Nanobody design against a Clostridium CGNR zinc finger protein

The target is a zinc finger CGNR domain-containing protein from Clostridium, possibly one domain of it: MDLICFDFINSKWYKEQDGIEPFTKQEWVNKFLITWNLATLPIAEQEDLNELINLRDLLVSIVEHIQERGSISREHIVELNNFMSKTPVYRKIQVYEKQLVLDYECSFYNWKHVINRILGSFAELICNHSIDNIKVCENSSCRFVFYDSSKNHSKRWCCDTCRNLIKVRNFRAKHKEKFK

The starting nanobody, numbered sequentially along its chain: EVQLVESGGGLVQAGDSLRLSCTASGRTDSIAAAAWFRQAPGKEREFVSVIRLLFDRTDYADSVRGRFSISADSAKNTVYLQMNSLKPEDTAVYYCAVLVVARDGSLSRESTYDHWGQGTQVTVSS

The two are predicted to dock like this:
């Protein structure tokens, strides 16, 4: 299950060799927005960039708390609601192929709208899905968050790339320890 | 409006390797994921591999895991499938597919993908 909130959280761990924040790189920002059917935006000015980074750090801390405690703290709910209060949405009835759909929209397309999309994705996840299936990749060099839809909640890595890297590393480490 | 052209198929012996290429043209700046599917004679088309392009993350069908490797070259708008230790069971027409916009669908399902190539034949003799 792919969600905009996961790609947003995972951008914390996706720092290229230069260690530069991805949200300051126009090419990466364009790819992130287009991936989620959002029109491109110029690089966020400092105020909006700070909001993005603060929100990302909050979402990371919530996921880490879920991993440690199996729950979401009251303090985290207050912080989420504080962010949501900064990006109010309007209800709108839309027609899709002669069906009526209740939708939620921001007034203007800007970085506040993108923050609202990320918040909505995360709120939907924690309210309507099992938080026990929200996992962090066990490859310590990766740390990507993913949703484990496997039958026994047994998925340990975000993708096969990470699974294979860890298996190769463990094999090499086991062989080295064999002579001690 | 996205057009996909596969290449690299052919006839090989069991144990050999092949590398398939899928080159995209048109509006390629909006591709969220690229995948390979295959269809053996008399069978339904099945998932082989996928790469999510935002972070270059990969997944594979169980039957090919450890033998096949998917990769992408953004500069060339090309996705590759490296197929090692080929078996007669790998004989199929291999199709490239792309997903333009991410959504809640499974990346292993045919219906998730927006655009498809015409396919390239891979034949592995015993």
């Amino acid at each position: 299950m792919d969600l905009i909130c996961f790609d947003f959280i995972n951008s914390k761990w996706y720092k290229e060799q230069d260690g530069i924040e991805p949200f300051t790189k126009q090419e990466w920002v364009n790819k992130f927005l287009i991936t989620w059917n959002l029109a491109t935006l110029p690089i966020a000015e400092q105020e909006d960039l700070n909001e993005l980074i603060n929100l990302r750090d909050l979402l990371v801390s919530i996921v880490e708390h879920i991993q440690e405690r199996g729950s979401i703290s009251r303090e985290h709910i207050v912080e989420l609601n504080n962010f949501m209060s900064k990006t109010p949405v309007y209800r709108k009835i839309q027609v899709y192929e002669k069906q009526l759909v209740l939708d939620y929209e921001c007034s203007f397309y800007n970085w506040k709208h993108v923050i609202n999309r990320i918040l909505g994705s995360f709120a939907e996840l924690i309210c309507n899905h099992s938080i026990d299936n929200i996992k962090v990749c066990e490859n310590s060099s990766c740390r990507f968050v993913f949703y484990d839809s496997s039958k026994n909640h047994s998925k340990r890595w975000c993708c096969d790339t990470c699974r294979n890297l860890i298996k190769v590393r463990n094999f090499r480490a086991k062989h080295k320890e064999k002579f001690k | 409006e996205v057009q996909l052209v596969e290449s690299g198929g052919g006839l090989v012996q069991a144990g050999d390797s092949l590398r398939l290429s899928c080159t995209a043209s048109g509006r390629t700046d909006s591709i969220a994921a690229a995948a390979w599917f295959r269809q053996a004679p008399g069978k339904e088309r099945e998932f082989v591999s996928v790469i999510r392009l935002l972070f270059d993350r990969t997944d594979y069908a169980d039957s090919v895991r450890g033998r096949f490797s998917i990769s992408a070259d953004s500069a060339k708008n090309t996705v590759y499938l490296q197929m090692n230790s080929l078996k007669p069971e790998d004989t199929a027409v291999y199709y490239c597919a792309v997903l333009v916009v991410a959504r809640d669908g499974s990346l292993s399902r045919e219906s998730t993908y927006d655009h498809w190539g015409q396919g390239t034949q891979v034949t592995v003799s015993s």

All structures and mutation effects here are computed, not measured.

1. Is predicted binding better or worse with L to F at position 107? Better. In CDR3, leucine only grazes target D2, whereas the broader ring rests against it. Binder A32 also gains contact with target T35, although binder R52 loses its salt bridge to D2. This candidate becomes the parent sequence.

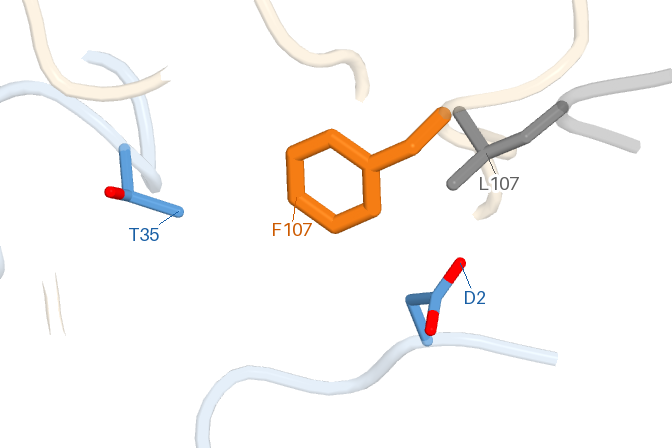
L to F at position 107 with target D2 and T35, showing the old side chain in gray, the new in orange and target residues in blue. Only one of the repeated predictions is pictured each time, with dashes for its possible hydrogen bonds; the text follows the consensus of the predictions, so the two can differ.

2. Does L to F at position 54 weaken predicted binding? Yes, greatly. This CDR2 leucine nestles among target D7, W28, K31 and F32, and with phenylalanine the binder finds no reliable placement. The ring may be too bulky for the space, so leucine stays.

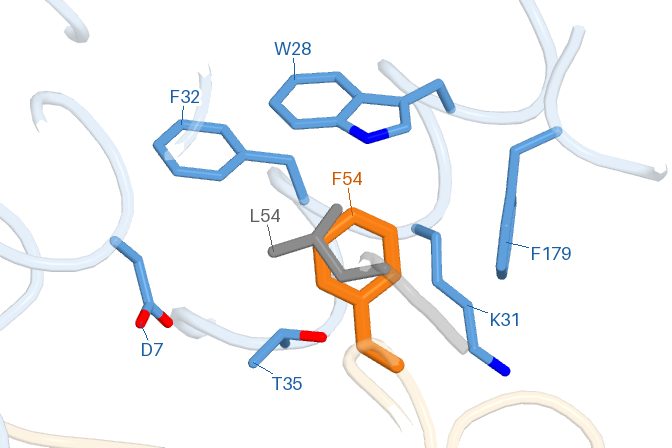
L to F at position 54, with target D7, W28, K31 and F32.

3. What would you expect from D to N at position 59 together with T to V at position 112? Probably stronger binding. In CDR2, asparagine keeps the contact with target C159 and the hydrogen bond to the target D160 backbone, without placing a negative charge beside that aspartate. Neither residue at CDR3 position 112 touches the target steadily. Relief of repulsion is plausible, but the mutations are not tested separately. Both carry forward.

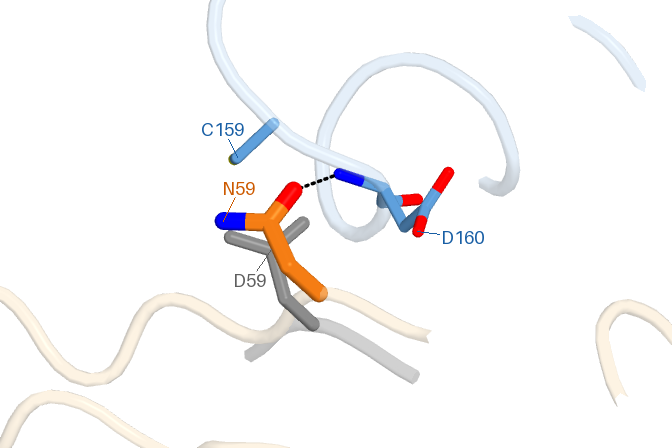
D to N at position 59, with target C159 and D160.

4. Does F to W at position 55 hurt or help modelled binding? It helps. Both rings at this CDR2 site lie against target D7, N10, Y14, W28 and F144. Tryptophan also donates a hydrogen bond to D7, which phenylalanine cannot, and this may explain the gain. W55 joins the parent sequence.

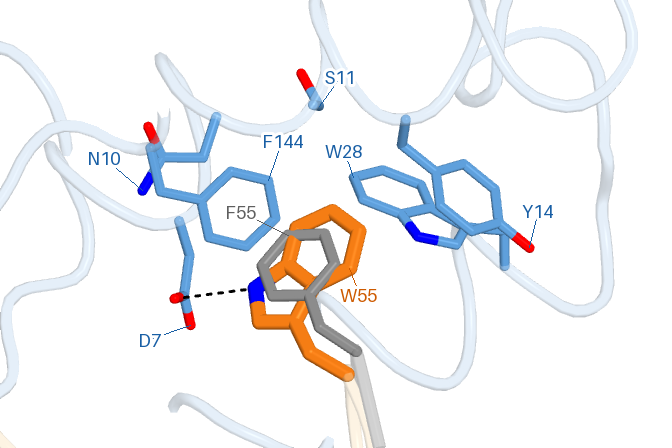
F to W at position 55, with target D7, N10, Y14, W28 and F144.

5. What is the likely effect of L to K at position 54? A large predicted loss of binding. Of leucine's target partners, lysine retains only K31, and neighbouring binder W55 loses target N10 and F144. A positive charge probably suits neither the aromatic surroundings nor the nearby lysine. The mutation is dropped.

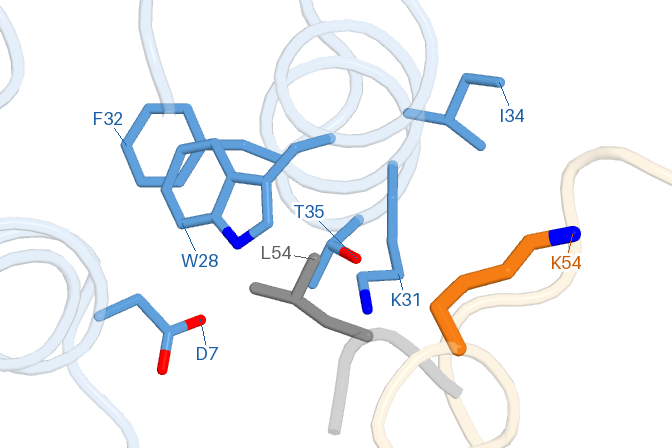
L to K at position 54, with target D7, W28, K31 and F32.

6. If the parent sequence acquires W to G at position 55 and N to D at position 59, which way does predicted binding move? It stays about level. Glycine gives up the ring's contacts and merely brushes target Y14, while aspartate again puts like charge beside target D160. Binder L53 gains packing against target K31 and I34, but the contacts do not really explain why so little is lost. Neither mutation is kept.

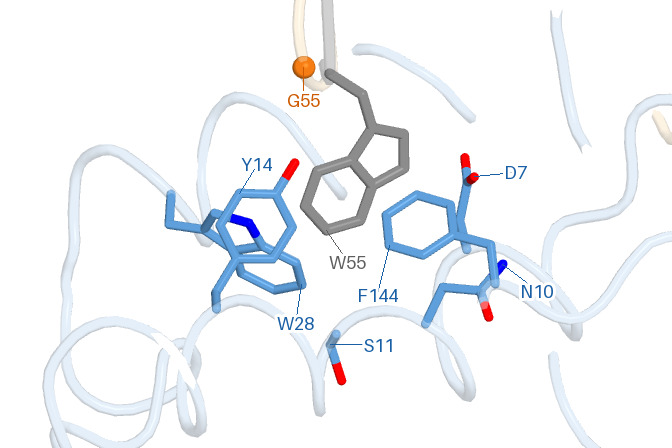
W to G at position 55, with target D7, N10, Y14, W28 and F144.

7. Is computed binding worse or better with S to K at position 106? Neither; it is about the same. Both residues at this CDR3 site only skim target D2, and lysine forms no salt bridge despite the opposite charge. Serine remains.

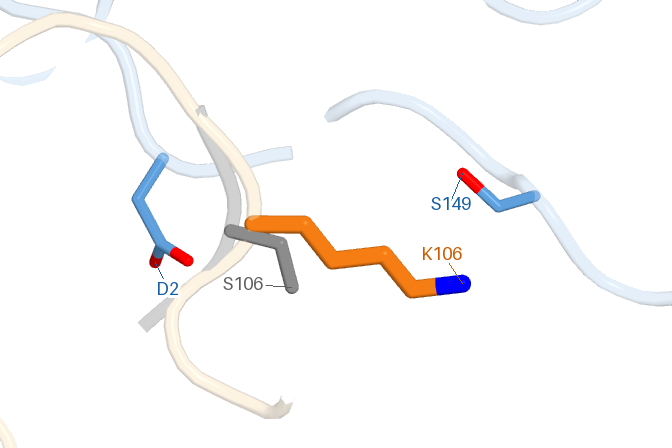
S to K at position 106, with target D2 and S149.

8. Does F to L at position 107 make this a weaker binder? Yes, it is predicted to be much weaker. In the parent sequence, F107 now touches target D2 and W36 and hydrogen-bonds to D2 through its backbone. Leucine keeps only the D2 packing, and binder R103 loses target Y96 and D103. The ring may steady the whole CDR3 loop, and it stays.

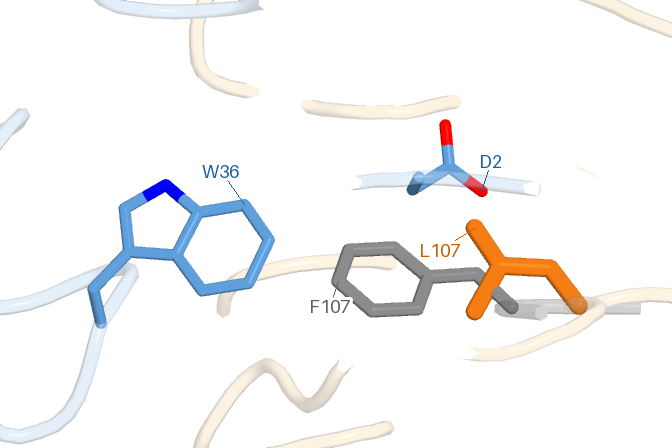
F to L at position 107, with target D2 and W36.

9. What would you expect N to P at position 59 to do? Probably weaken binding severely, as no dependable pose emerges. Proline cannot donate asparagine's hydrogen bond to the target D160 backbone. Its rigid ring may also distort binder T58 and Y60, whose backbones both bond to D160. N59 is retained.

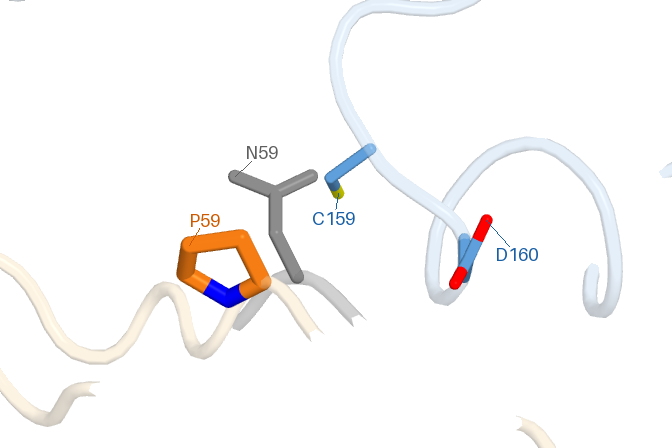
N to P at position 59, with target C159 and D160.

10. Does V to R at position 101 hurt or help? It helps predicted binding. In CDR3, valine hardly reaches target N37, while the longer arginine lies against it. No new salt bridge appears, so reach may matter more than charge. R101 enters the parent sequence.

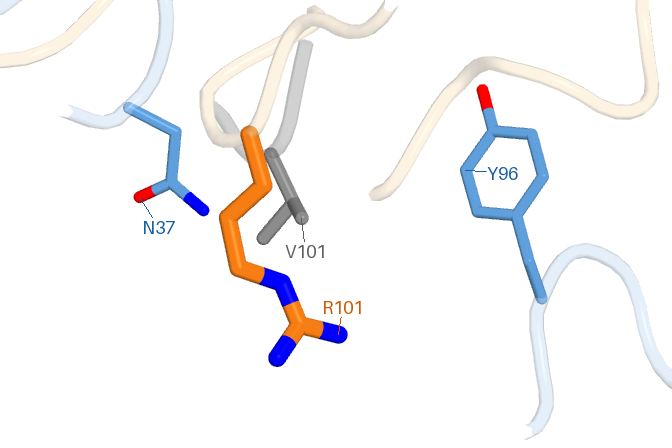
V to R at position 101, with target N37 and Y96.

11. What is the likely effect of A to K at position 32 with D to M at position 104? A steep fall in predicted binding, with no convincing pose. In the parent sequence, A32 in CDR1 sits against target T35, while D104 in CDR3 touches target L3 and hydrogen-bonds to target S121 and the I4 backbone. Lysine may crowd the first site, and methionine is ill suited to those bonds. Either could be responsible, and both are discarded.

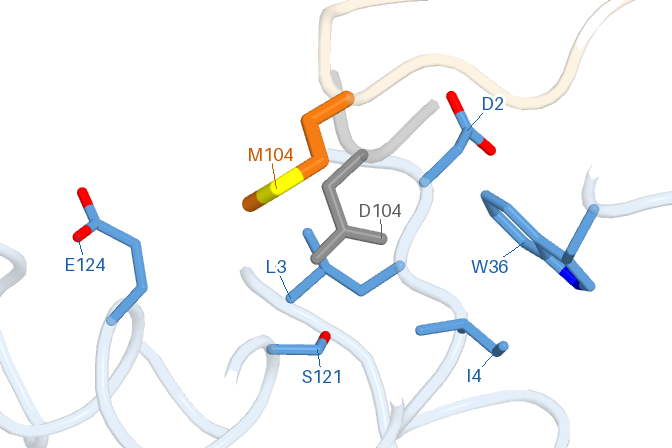
D to M at position 104, with the candidate laid onto the parent sequence's pose near target L3, I4 and S121.

12. If the parent sequence acquires G to I at position 105, where does modelled binding go? Sharply downward. The backbone hydrogen bond to target D2 survives, but binder D104 loses its bonds to target I4 and S121, and binder F107 leaves target W36. A branched side chain probably disturbs a CDR3 shape that glycine allows. Glycine stays.

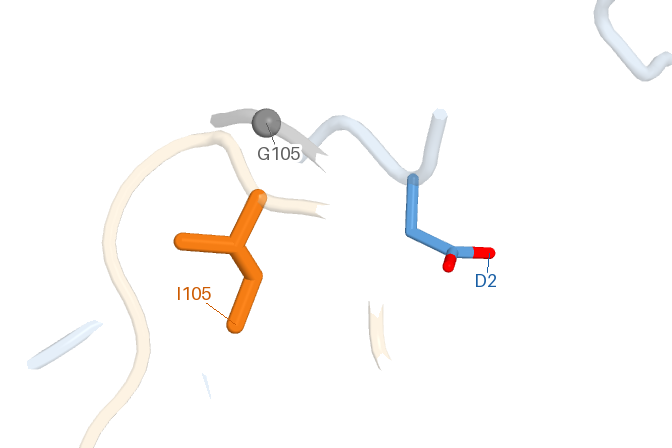
G to I at position 105, with target D2.

13. Is predicted binding worse or better with D to V at position 104? Far worse. Valine makes no lasting target contact, giving up L3, I4 and S121. This single mutation suggests that the aspartate's hydrogen bonds anchor CDR3, so D104 is preserved.

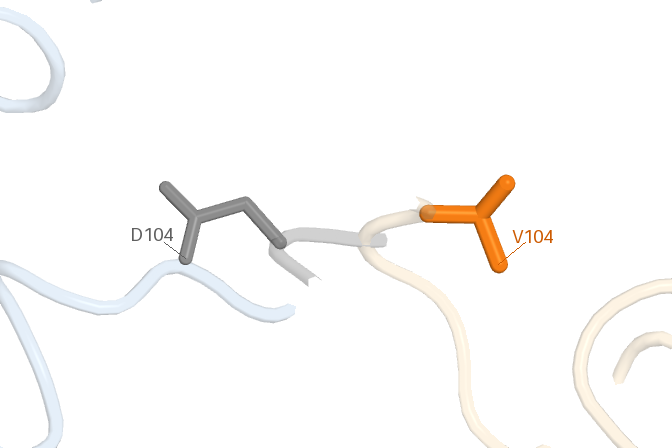
D to V at position 104, with the old binder laid onto the new pose and no target residue close enough to draw.

14. Do R to P at position 57 and R to F at position 101 weaken the binder? Yes, by a wide margin in the prediction. In CDR2, R57 spans target F144, C159 and T161, but proline reaches only C159. F101 still touches target N37. The lost contacts point toward proline, though the pairing leaves the cause open. Both arginines stay.

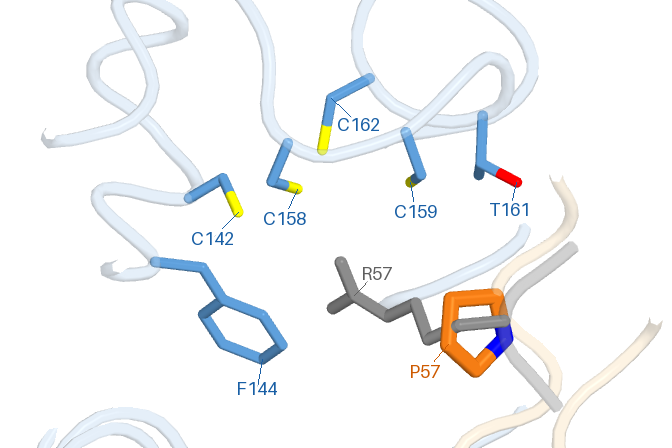
R to P at position 57, with target F144, C159 and T161.

15. What would you expect from S to T at position 111? Probably no real change in binding. Both hydroxyls at this CDR3 site hydrogen-bond to target E97. Threonine adds packing there, while binder W55 loses its packing against target D7. The parent sequence keeps serine.

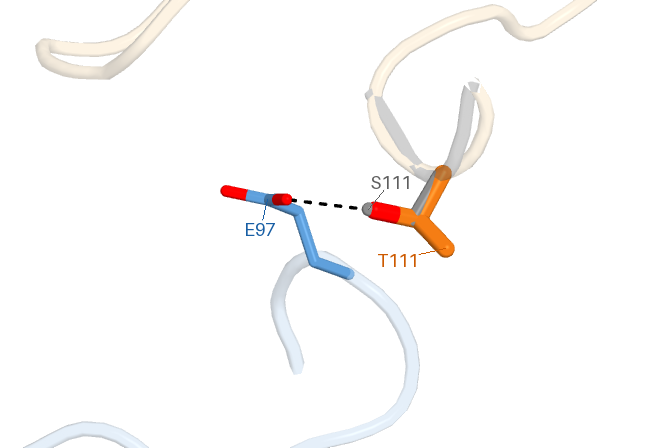
S to T at position 111, with target E97.

16. Does R to S at position 103 hurt or help computed binding? It hurts. The CDR3 arginine lies against target Y96 and forms a salt bridge with target D103. Serine, short and neutral, does neither and only grazes target D2 and W36, which likely accounts for the loss. Arginine remains.

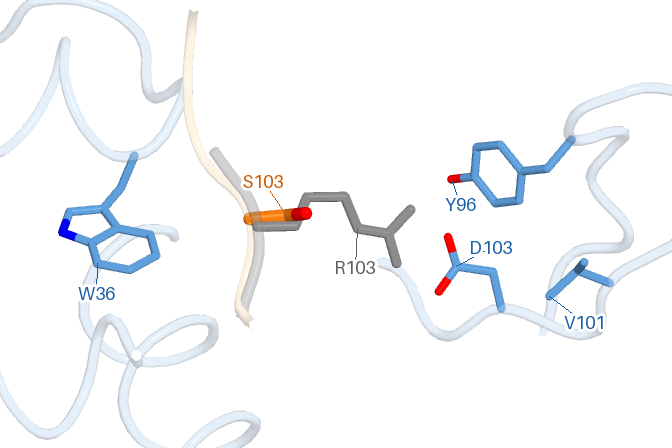
R to S at position 103, with target W36, Y96 and D103.

17. What is the likely effect of L to S at position 54 with A to S at position 102? A large drop in predicted binding. S54 keeps target K31 but loses D7 and F32. In CDR3, S102 retains target W36 and adds a hydrogen bond to the target T35 backbone. Earlier results make position 54 the likelier cause, though this candidate cannot prove it. Neither mutation is adopted.

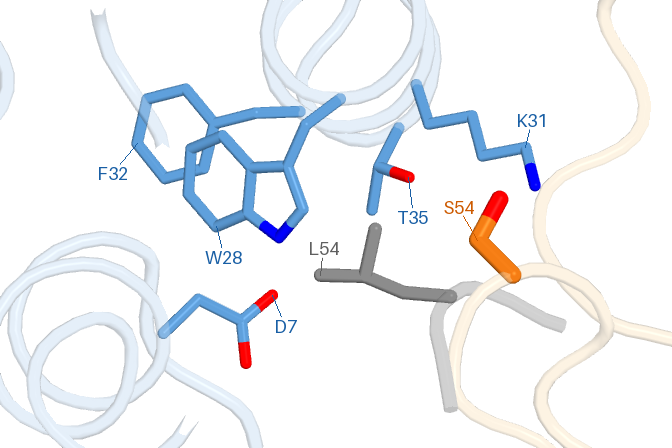
L to S at position 54, with target D7, K31 and F32.

The best design is candidate 10, predicted to bind far better than the start. It carries F to W at position 55, D to N at 59, V to R at 101, L to F at 107 and T to V at 112: EVQLVESGGGLVQAGDSLRLSCTASGRTDSIAAAAWFRQAPGKEREFVSVIRLLWDRTNYADSVRGRFSISADSAKNTVYLQMNSLKPEDTAVYYCAVLVRARDGSFSRESVYDHWGQGTQVTVSS

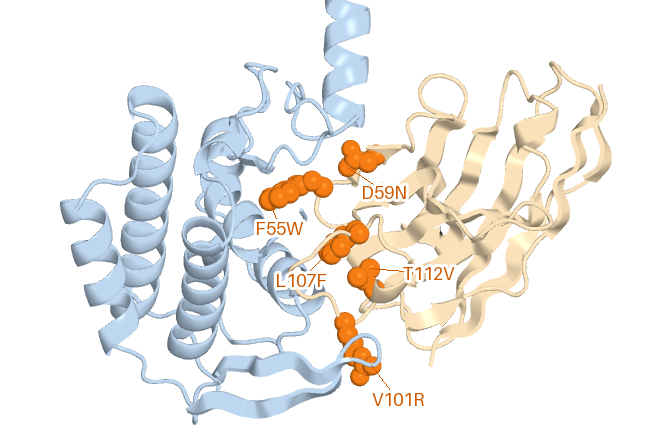
The final complex, with the target pale blue, the binder pale orange and side chains that differ from the start as orange spheres.

The predictions favor a binder that grips this target with both CDR2 and CDR3. In CDR2, they favor a medium aliphatic side chain, leucine, at position 54 against target D7, K31 and F32. Tryptophan beats phenylalanine at 55, although one candidate with glycine there holds level. Asparagine at 59 suits the target C159 and D160 backbone region, with its separate benefit unproven. Binder R52 pairs with target D2 and D7, and binder R57, T58, Y60 and R65 line the patch around target D160.

In CDR3, the predictions favor a long side chain at 101 to reach target N37, arginine at 103 for target Y96 and D103, aspartate at 104 for target I4 and S121, glycine at 105, and an aromatic ring at 107 against target D2 and W36. Positions 106 and 111 tolerate the substitutions tried.

They weigh against bulkier, charged or small polar residues at 54, proline at 59 and possibly 57, a short neutral residue at 103, hydrophobic replacements at 104, a branched side chain at 105 and leucine at 107.